Designing a nanobody against a bacterial AAA family ATPase

The target is a bacterial AAA family ATPase, possibly a single domain of it, and the binder is a nanobody of 123 residues. All structures and binding effects described here come from computation, not from measurement.

Target sequence: MEQLQYQLKSIRLSAMAAALPTRAQEANANELPHLEFLALLLQDELDTRKERLLQRRLKAAGFPEYKTLEGFDFSFNPALNKRHILELASGSFIYQARSVLLVGPPGVGKTHLAIALGISAIHTGYTVLYRSVFDLVEDMAEAHLLGQRRQLIKKLIKPDLLIIDEFGMKNLSANAAEDLLEVFHRRYHHGANMVATNRPIEDWGKILSDNAAASAILDRLLEEAHLVKIPGRSYRLKQVVKEQKEGKNTGKSNTKSLK

Starting design: QVQLQESGGGLVQAGDSLRLSCAASGRTISDYAMGWFRQAPGKEREFVAASSLNTKYADSVKGRFTISRNNAKNTVYLQMNSLKPEDTAVYYCVADPDNDGGIRRTDVVYDYWGQGTQVTVSS

Backbone model:
């Protein structure tokens, strides 16, 4: 038994080695045919590898929290097209290398939905990387300092789904915008993107660049994108209108209204 | 440090079949993401097929080409059926040791490249 477990571990069948004592006792007790016993051992290894791969992909994705579609309250956002969201959860857009744009005001569940769809993509068998725009700015500054820009760009190109959250919440340097445009260019037709933002699509040229090359990259990205508008305006607008009727003066936000 | 060597290219007629081989040395490829790219004269390199935990094909070759491997021989294959003149290209075998099961459709993620083998399909 121990020698066989050692041999199995030496050829990277550690889950089979761990299951072997229990499976051998079951096979003897139930008088299983040898091929049936082997099939059960192989399935134990395959199931364990699948679980380990899922955990590796979840860790590598870099989600700030664990959020699922099952945990998403669609009744909080009744204007959301639930059928469309569940269709996106199937992952067909990832296979097609198409993009998803989550557009809406702050606090309406964009981050929850982005994470939930990313986790669903991992369970479907895709790789995912999640980065906020704040993380990207720090990553790019660090990569520039260490001379590692190519490695960072490769890391952003490699996943089947790249999720960029809070897009437009922080200004990009010219170098960071150029690097992100290169990432979008290299991913066109090869990888899917998900961008969560409170900025209207018309503003994206300002966020990234005003030149013609940037406009061409953005046009290709946007023409093939699934647009998901996440309204929250009615609840917040009702509160603002109610406070204004009661004579309260609240400081105006300089933030542009979501469209 | 894996080294990749393609073979099996040549001149064939439209409608013929051809099997490309990619022998790997230096490392076993059982845990690698493996793939094929091609480049026609004057064109950009394009994705053909990838074998990771999933198999993916370019739309232009789907149903005609099959990627497979024999881990015991440390070799990857591309079976090309119903060849067309537009399949004429240099075909490159590629490898990525970080096999996270992703699709691997873009050339910049593969660290190891073979020298390529010429496939020419005449009318």
């Amino acid at each position: 038994m121990e020698q066989l477990q050692y041999q199995l571990k030496s050829i990277r069948l550690s889950a089979m080695a761990a299951a072997l004592p229990t499976r051998a006792q079951e096979a003897n007790a139930n008088e299983l045919p040898h091929l049936e016993f082997l099939a059960l051992l192989l399935q134990d290894e395959l199931d364990t590898r699948k679980e380990r791969l899922l955990q590796r992909r979840l860790k590598a994705a870099g989600f700030p929290e664990y959020k699922t579609l099952e945990g998403f309250d669609f009744s909080f956002n009744p204007a959301l097209n639930k059928r469309h969201i569940l269709e996106l959860a199937s992952g067909s857009f990832i296979y097609q290398a198409r993009s998803v744009l989550l557009v809406g005001p702050p606090g309406v569940g964009k981050t929850h939905l982005a994470i939930a769809l990313g986790i669903s993509a991992i369970h479907t068998g895709y790789t995912v990387l999640y980065r906020s725009v704040f993380d990207l700015v720090e990553d790019m500054a660090e990569a520039h300092l260490l001379g590692q820009r190519r490695q960072l760009i490769k890391k952003l190109i490699k996943p089947d789904l790249l999720i960029i959250d809070e897009f437009g919440m922080k200004n990009l340097s010219a170098n960071a915008a150029e690097d992100l445009l290169e990432v979008f260019h290299r991913r066109y037709h090869h990888g899917a993107n998900m961008v969560a933002t409170n900025r209207p699509i018309e503003d994206w040229g300002k966020i990234l660049s005003d030149n013609a090359a940037a406009s061409a990259i953005l046009d290709r990205l946007l023409e093939e994108a699934h647009l998901v508008k996440i309204p929250g305006r009615s609840y917040r607008l009702k509160q603002v209108v109610k406070e204004q009727k009661e004579g309260k003066n609240t400081g105006k936000s300089n933030t542009k209204s979501l469209k | 440090q894996v080294q990749l060597q393609e073979s099996g290219g040549g001149l064939v007629q439209a409608g013929d079949s051809l099997r490309l081989s990619c022998a790997a040395s230096g490392r076993t490829i059982s845990d690698y993401a493996m793939g094929w790219f091609r480049q026609a004269p004057g064109k950009e390199r394009e994705f053909v097929a990838a074998s990771s935990l999933n198999t993916k094909y370019a739309d232009s070759v789907k149903g005609r080409f099959t990627i497979s491997r024999n881990n015991a021989k440390n070799t990857v294959y591309l079976q090309m059926n119903s060849l067309k003149p537009e399949d004429t290209a240099v075909y490159y075998c590629v490898a990525d040791p970080d096999n996270d099961g992703g699709i691997r459709r873009t050339d910049v993620v593969y660290d190891y490249w073979g020298q390529g083998t010429q496939v020419t399909v005449s009318s």

Residues are numbered sequentially along each chain, not by an antibody scheme. The starting design sits on the target mainly through its CDR3 loop. Binder Asp96 and Asp98 form salt bridges with target Lys158, and binder Asp111 forms one with target Lys154. Between these aspartates, binder Ile103, Arg105, Thr106, Val108 and Val109 cover a surface that includes target Ile157, Arg186 and His190. In CDR2, binder Leu53 and Lys56 rest against the target's own Leu53 and Tyr95, respectively. Every edit below is made in the binder, and each mutant is compared with the current lead, initially the starting design.

Problem: What does Arg104→Gln do in CDR3?

Solution: It is predicted to weaken binding greatly. Arg104 lies against target Lys158, placing two positive charges close together, so a neutral glutamine might seem a relief. Yet the mutant cannot be placed reliably on the target. The arginine may provide packing or loop support that outweighs the repulsion, though the contacts do not settle this.

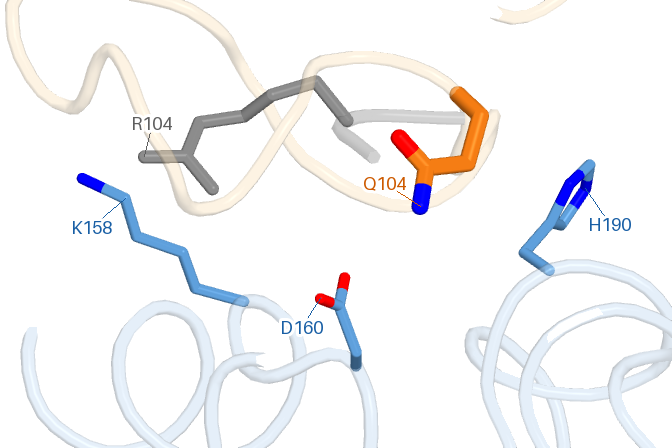
Arg104→Gln laid onto the earlier pose near target Lys158, Asp160 and His190, with the old side chain gray, the new one orange and target residues blue. Throughout, dashed lines are the polar contacts of just the one model drawn; a bond that most other predictions lack is treated as absent in the text.

Problem: How does Arg105→Pro/Thr106→Phe fare?

Solution: The predicted effect is strongly negative. Binder Arg105 hydrogen-bonds to the backbone of target Ile94, Tyr95 and His190, while Thr106 nestles against target Ile157 and His190. With both replaced, no dependable binding mode emerges. Proline restricts the backbone and phenylalanine needs far more room than threonine, so either could be responsible.

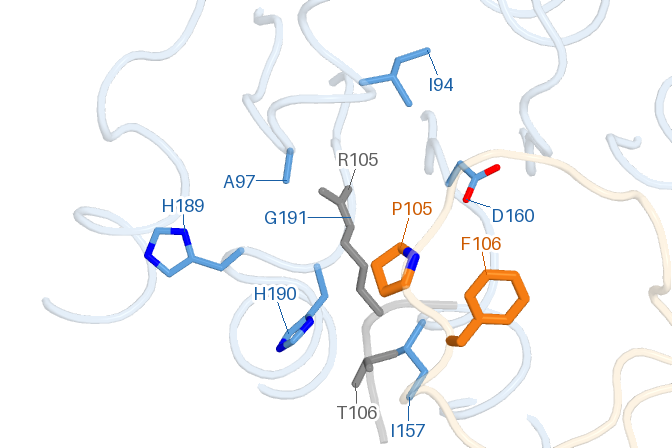
Arg105→Pro/Thr106→Phe, with target Ile94, Ile157 and His190 among the residues drawn.

Problem: What follows from Ile103→Pro/Val108→Trp?

Solution: This mutant ranks far worse, and its position on the target is uncertain. Binder Ile103 contacts target Tyr126 and Asp160 and makes a backbone hydrogen bond to the latter. Binder Val108 lies against target Ile157 and Arg186. Proline lacks a backbone NH and tryptophan may crowd its neighbours, but their effects cannot be separated here.

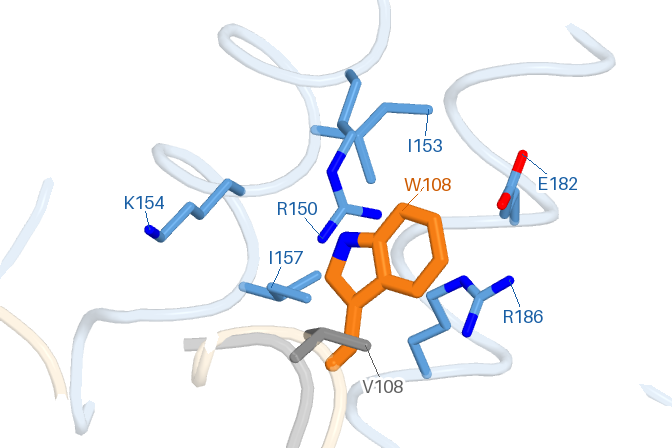
Val108→Trp beside target Arg150, Ile157, Glu182 and Arg186.

Problem: What happens with Asp31→Pro/Gly102→Ala?

Solution: The pair is expected to reduce affinity sharply. Asp31 in CDR1 only grazes target Arg12, and Gly102 in CDR3 just brushes target Arg57, Thr127 and Asp160, yet the mutant finds no convincing fit. Both edits limit backbone freedom, so a change in the shape of either loop is a plausible cause.

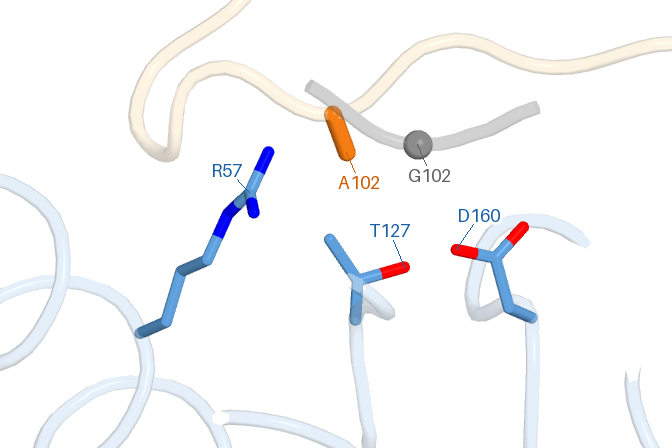
Gly102→Ala near target Arg57, Thr127 and Asp160.

Problem: What is the effect of Arg105→Pro alone?

Solution: It is predicted to be highly deleterious, again leaving the complex poorly defined. Proline cannot reproduce the arginine's hydrogen bonds to target Ile94, Tyr95 and His190, and its ring may distort CDR3. This edit is enough to account for the earlier result with Phe106, whose own effect remains unknown.

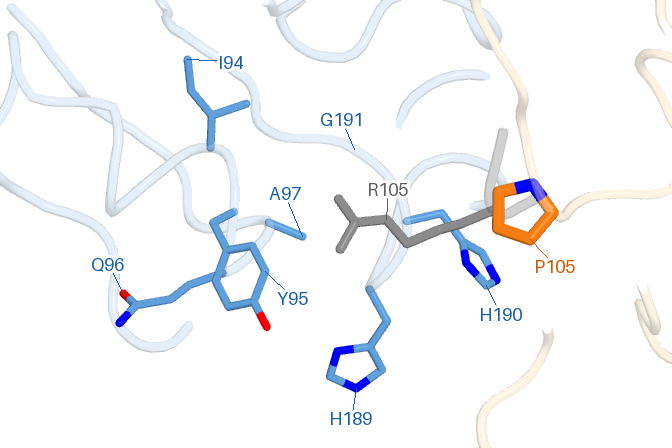
Arg105→Pro beside target Ile94, Tyr95 and His190.

Problem: How does Gly101→Asp/Arg105→Gln compare?

Solution: It is predicted to strengthen binding and becomes the current lead. Binder Gly101 offered target Arg57 only a backbone hydrogen bond, whereas Asp101 forms a salt bridge with it. Gln105 gives up the arginine's hydrogen bonds but stays against target His190.

The loop also resettles. Binder Asp96 gains a salt bridge with target Lys154, and binder Ile103 leaves target Tyr126 to lie against Lys158, with a hydrogen bond between their backbones. Binder Asp100 loses its contacts with target Arg57 and Thr127. Both edits make the binder more negative, which probably suits this basic surface, but neither can take the credit alone. Since the arginine's hydrogen bonds can be spared here, the trouble with Pro105 may lie more in its backbone.

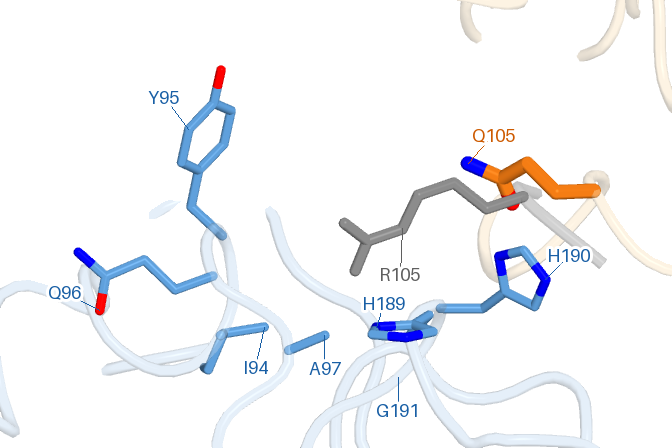
Arg105→Gln beside target Ile94, Tyr95 and His190.

Problem: What does Gly102→Thr do to the current lead?

Solution: It is predicted to weaken binding severely. Binder Gly102 makes only glancing contact with target Thr127, Lys158 and Asp160, but with threonine there the pose becomes unreliable. Both mutants that add a side chain here fare badly, which suggests that the loop needs glycine's flexibility or small size.

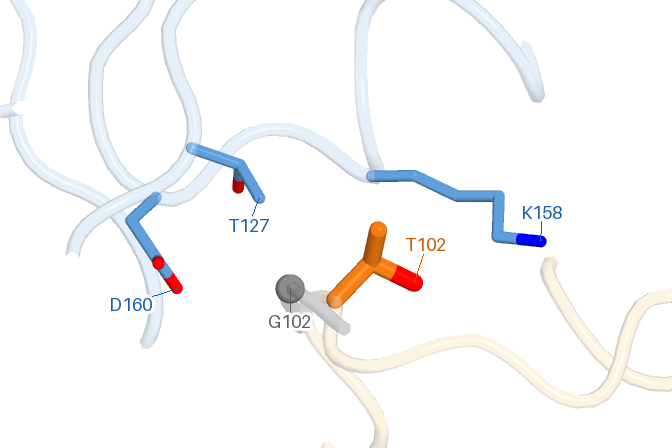
Gly102→Thr near target Thr127, Lys158 and Asp160.

Problem: Where does Gln105→Tyr rank?

Solution: It ranks far worse. Tyrosine lies against target His190, just as glutamine does. Elsewhere, binder Ile103 loses touch with target Gly191, while binder Asp98 and Asp100 gain salt bridges with target Lys154 and Lys158, respectively. The ring may displace the loop, but these contacts do not explain so large a setback. Extra salt bridges are no guarantee of a better design.

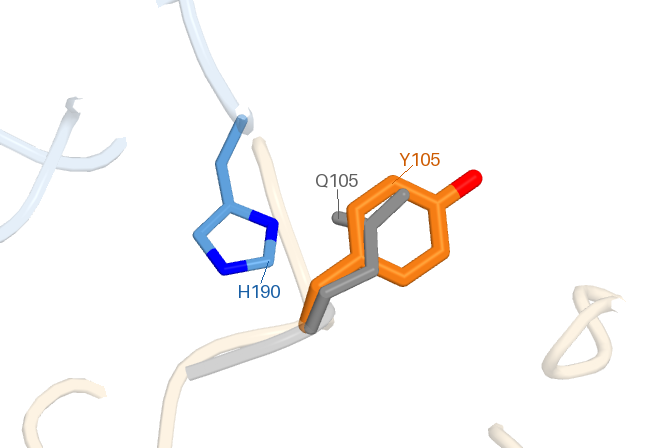
Gln105→Tyr beside target His190.

Problem: What comes of Asp96→Tyr?

Solution: The predicted effect is markedly negative. Binder Asp96 bridges two target lysines, Lys154 and Lys158, and the mutant has no clear placement on the target. Tyrosine removes the charge and adds bulk, and either change could matter.

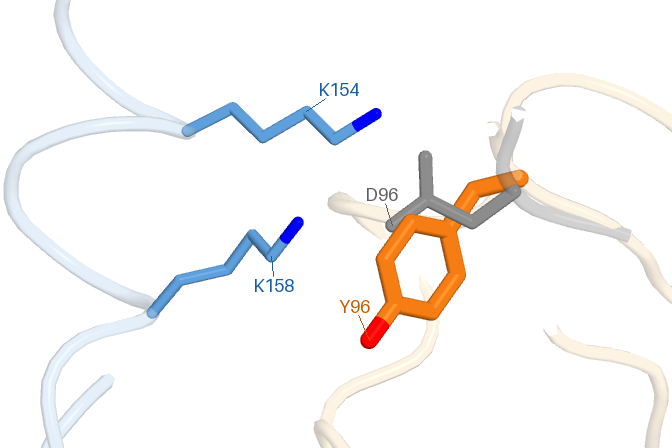
Asp96→Tyr laid onto the earlier pose beside target Lys154 and Lys158.

Problem: And what about Asp96→Asn?

Solution: This too is expected to reduce affinity greatly, with no trustworthy pose. Asparagine is nearly the same size as aspartate but cannot form salt bridges with target Lys154 and Lys158. Taken with the tyrosine result, this points to negative charge as what the position needs.

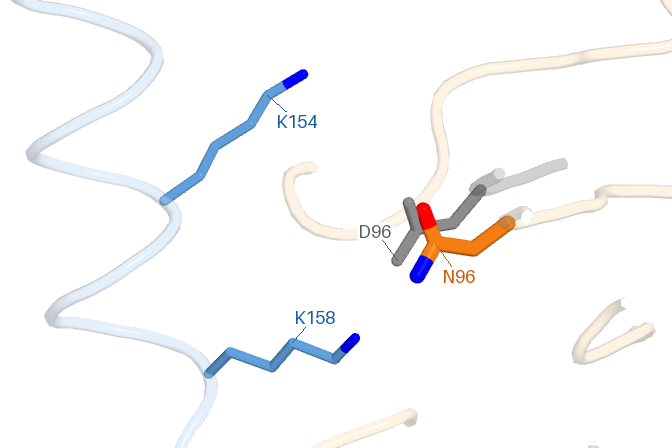
Asp96→Asn beside target Lys154 and Lys158.

Problem: How does Lys56→Asn/Gln105→Tyr perform?

Solution: The combination is predicted to be very deleterious. In the current lead, Lys56 of CDR2 only skims target Asp160, and binder Gln105 rests on target His190. The double mutant settles into no definite arrangement. Tyr105 is already costly on its own, so all we learn about Asn56 is that it does not rescue it.

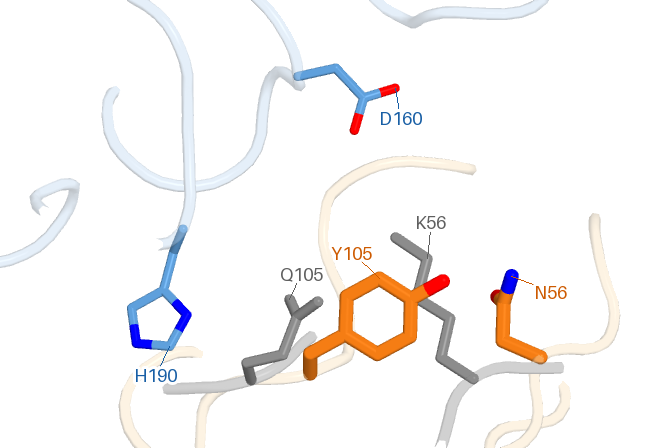
Lys56→Asn/Gln105→Tyr near target Asp160 and His190.

Problem: What is the consequence of Val108→Leu?

Solution: It is expected to enhance affinity, and the mutant takes over as the current lead. Binder Val108 touches target Ile157 and Arg186 and makes a backbone hydrogen bond to Arg150. Leu108 keeps only the contact with Arg186, so the contacts alone do not account for the gain. The slightly longer side chain may fit better along the arginine's nonpolar stem. The earlier mutant with Trp108 also carried Pro103, so it sets no firm limit on size.

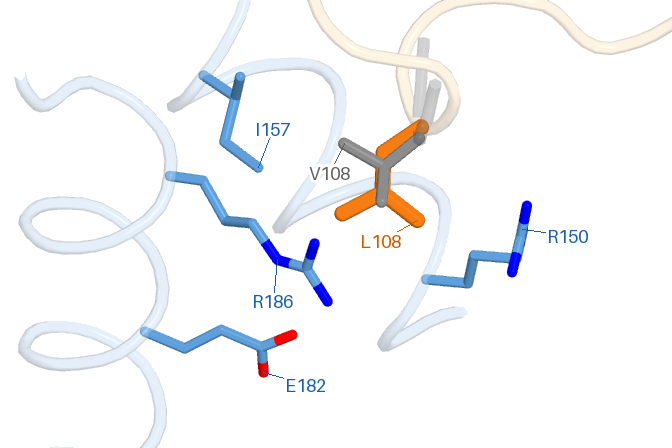
Val108→Leu beside target Arg150, Ile157, Glu182 and Arg186.

Problem: What does Thr106→Val change?

Solution: The predicted effect is positive, and the edit is carried forward. In the current lead, binder Thr106 scarcely reaches target Ile157, whereas Val106 sits against Ile157, Arg186 and His190. Valine has nearly the same shape as threonine, with a methyl in place of the hydroxyl. That probably lets it settle into this patch without burying a polar group.

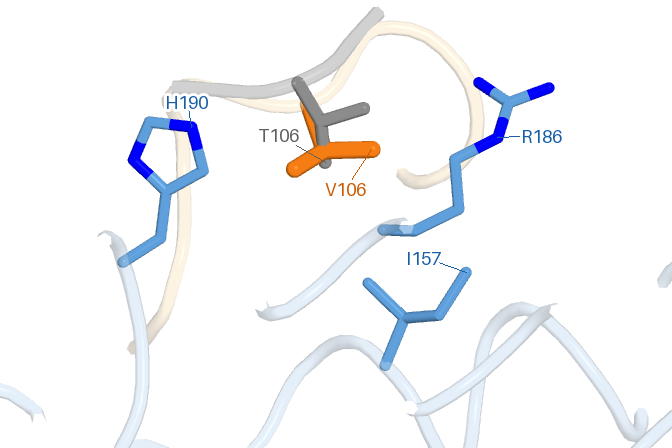
Thr106→Val among target Ile157, Arg186 and His190.

Problem: How does the design respond to Ile103→Trp?

Solution: Binding is predicted to weaken drastically. Binder Ile103 is now surrounded by target Lys158, Pro159, Arg187, His190 and Gly191, and keeps its backbone hydrogen bond with Lys158. With tryptophan, no credible pose is found. The large ring is probably more than this hollow can hold.

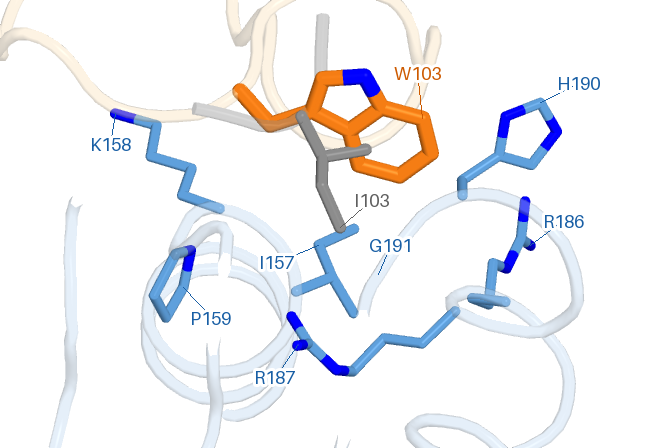
Ile103→Trp among target Lys158, Pro159, Arg187, His190 and Gly191.

Problem: What does Ser30→Met do in CDR1?

Solution: It is predicted to be neutral, so the current lead keeps serine. Ser30 is at the very edge of contact with target Arg12, and the longer methionine lies against that residue. A contact at the rim of the interface, probably still exposed to water, seems to add little.

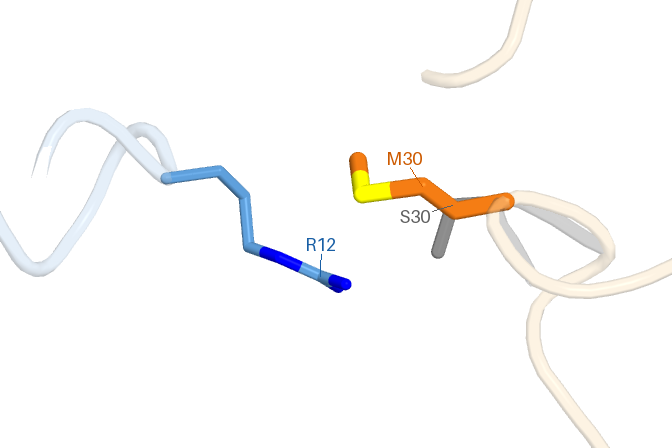
Ser30→Met beside target Arg12.

Problem: What is the result of Asp100→Ser?

Solution: The mutant ranks much worse. In the current lead, binder Asp100 forms a salt bridge with target Arg57, while Ser100 merely brushes target Lys158. Binder Val109 also loses its contact with Lys158, and a new backbone hydrogen bond from binder Asp98 to that lysine does not compensate. Losing the charge likely loosens this part of the loop.

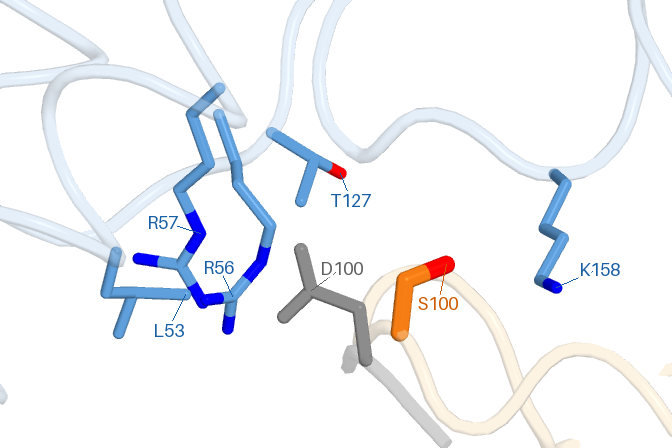
Asp100→Ser near target Arg56, Arg57, Thr127 and Lys158.

Problem: How does Ile103→Leu turn out?

Solution: Predicted affinity is about unchanged, and isoleucine stays. Leu103 keeps the backbone hydrogen bond with target Lys158 and the contacts with Lys158, Arg187, His190 and Gly191, losing the one with Pro159. Binder Gln105 gains a hydrogen bond to target His190, while binder Val106 loses touch with target Arg186. Set beside tryptophan, this suggests that the hollow takes a medium aliphatic side chain and cares little about its branching.

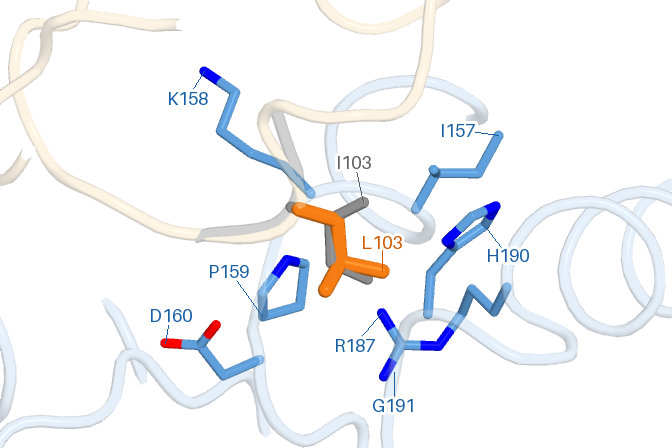
Ile103→Leu among target Lys158, Pro159, Arg187, His190 and Gly191.

The best design overall carries Gly101→Asp/Arg105→Gln/Thr106→Val/Val108→Leu. It ranks far better than the starting design, and its interface is predicted with confidence.

Final design: QVQLQESGGGLVQAGDSLRLSCAASGRTISDYAMGWFRQAPGKEREFVAASSLNTKYADSVKGRFTISRNNAKNTVYLQMNSLKPEDTAVYYCVADPDNDDGIRQVDLVYDYWGQGTQVTVSS

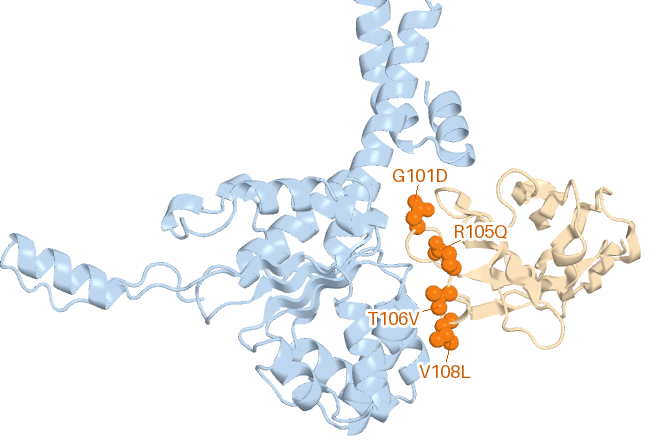
The whole final complex, with the target pale blue, the binder pale orange and the side chains that differ from the start as orange spheres.

For this target, the predictions favor an acidic CDR3 with a compact nonpolar centre. Binder Asp96 pairs with target Lys154 and Lys158, and binder Asp100 with target Arg57, and both appear to need their charge. Further salt bridges in the final design join binder Asp98, Asp101, Asp107, Asp111 and Asp31 to target Lys158, Arg57, Arg186, Lys154 and Arg12, respectively, though their individual worth is untested.

At the centre, the predictions favor isoleucine or leucine at binder position 103, in the hollow by target Lys158 and His190. They favor valine at 106 and leucine at 108, which in the final design both lie against target Ile157 and Arg186, with binder Val109 alongside on Ile157 and Lys158. Glutamine at 105 does well against target His190, at least together with Asp101.

The predictions also favor keeping binder Gly102, and keeping Arg104 despite its positively charged neighbour on the target. They argue against removing the charge at 96 or 100, against tryptophan at 103, and against proline or tyrosine at 105.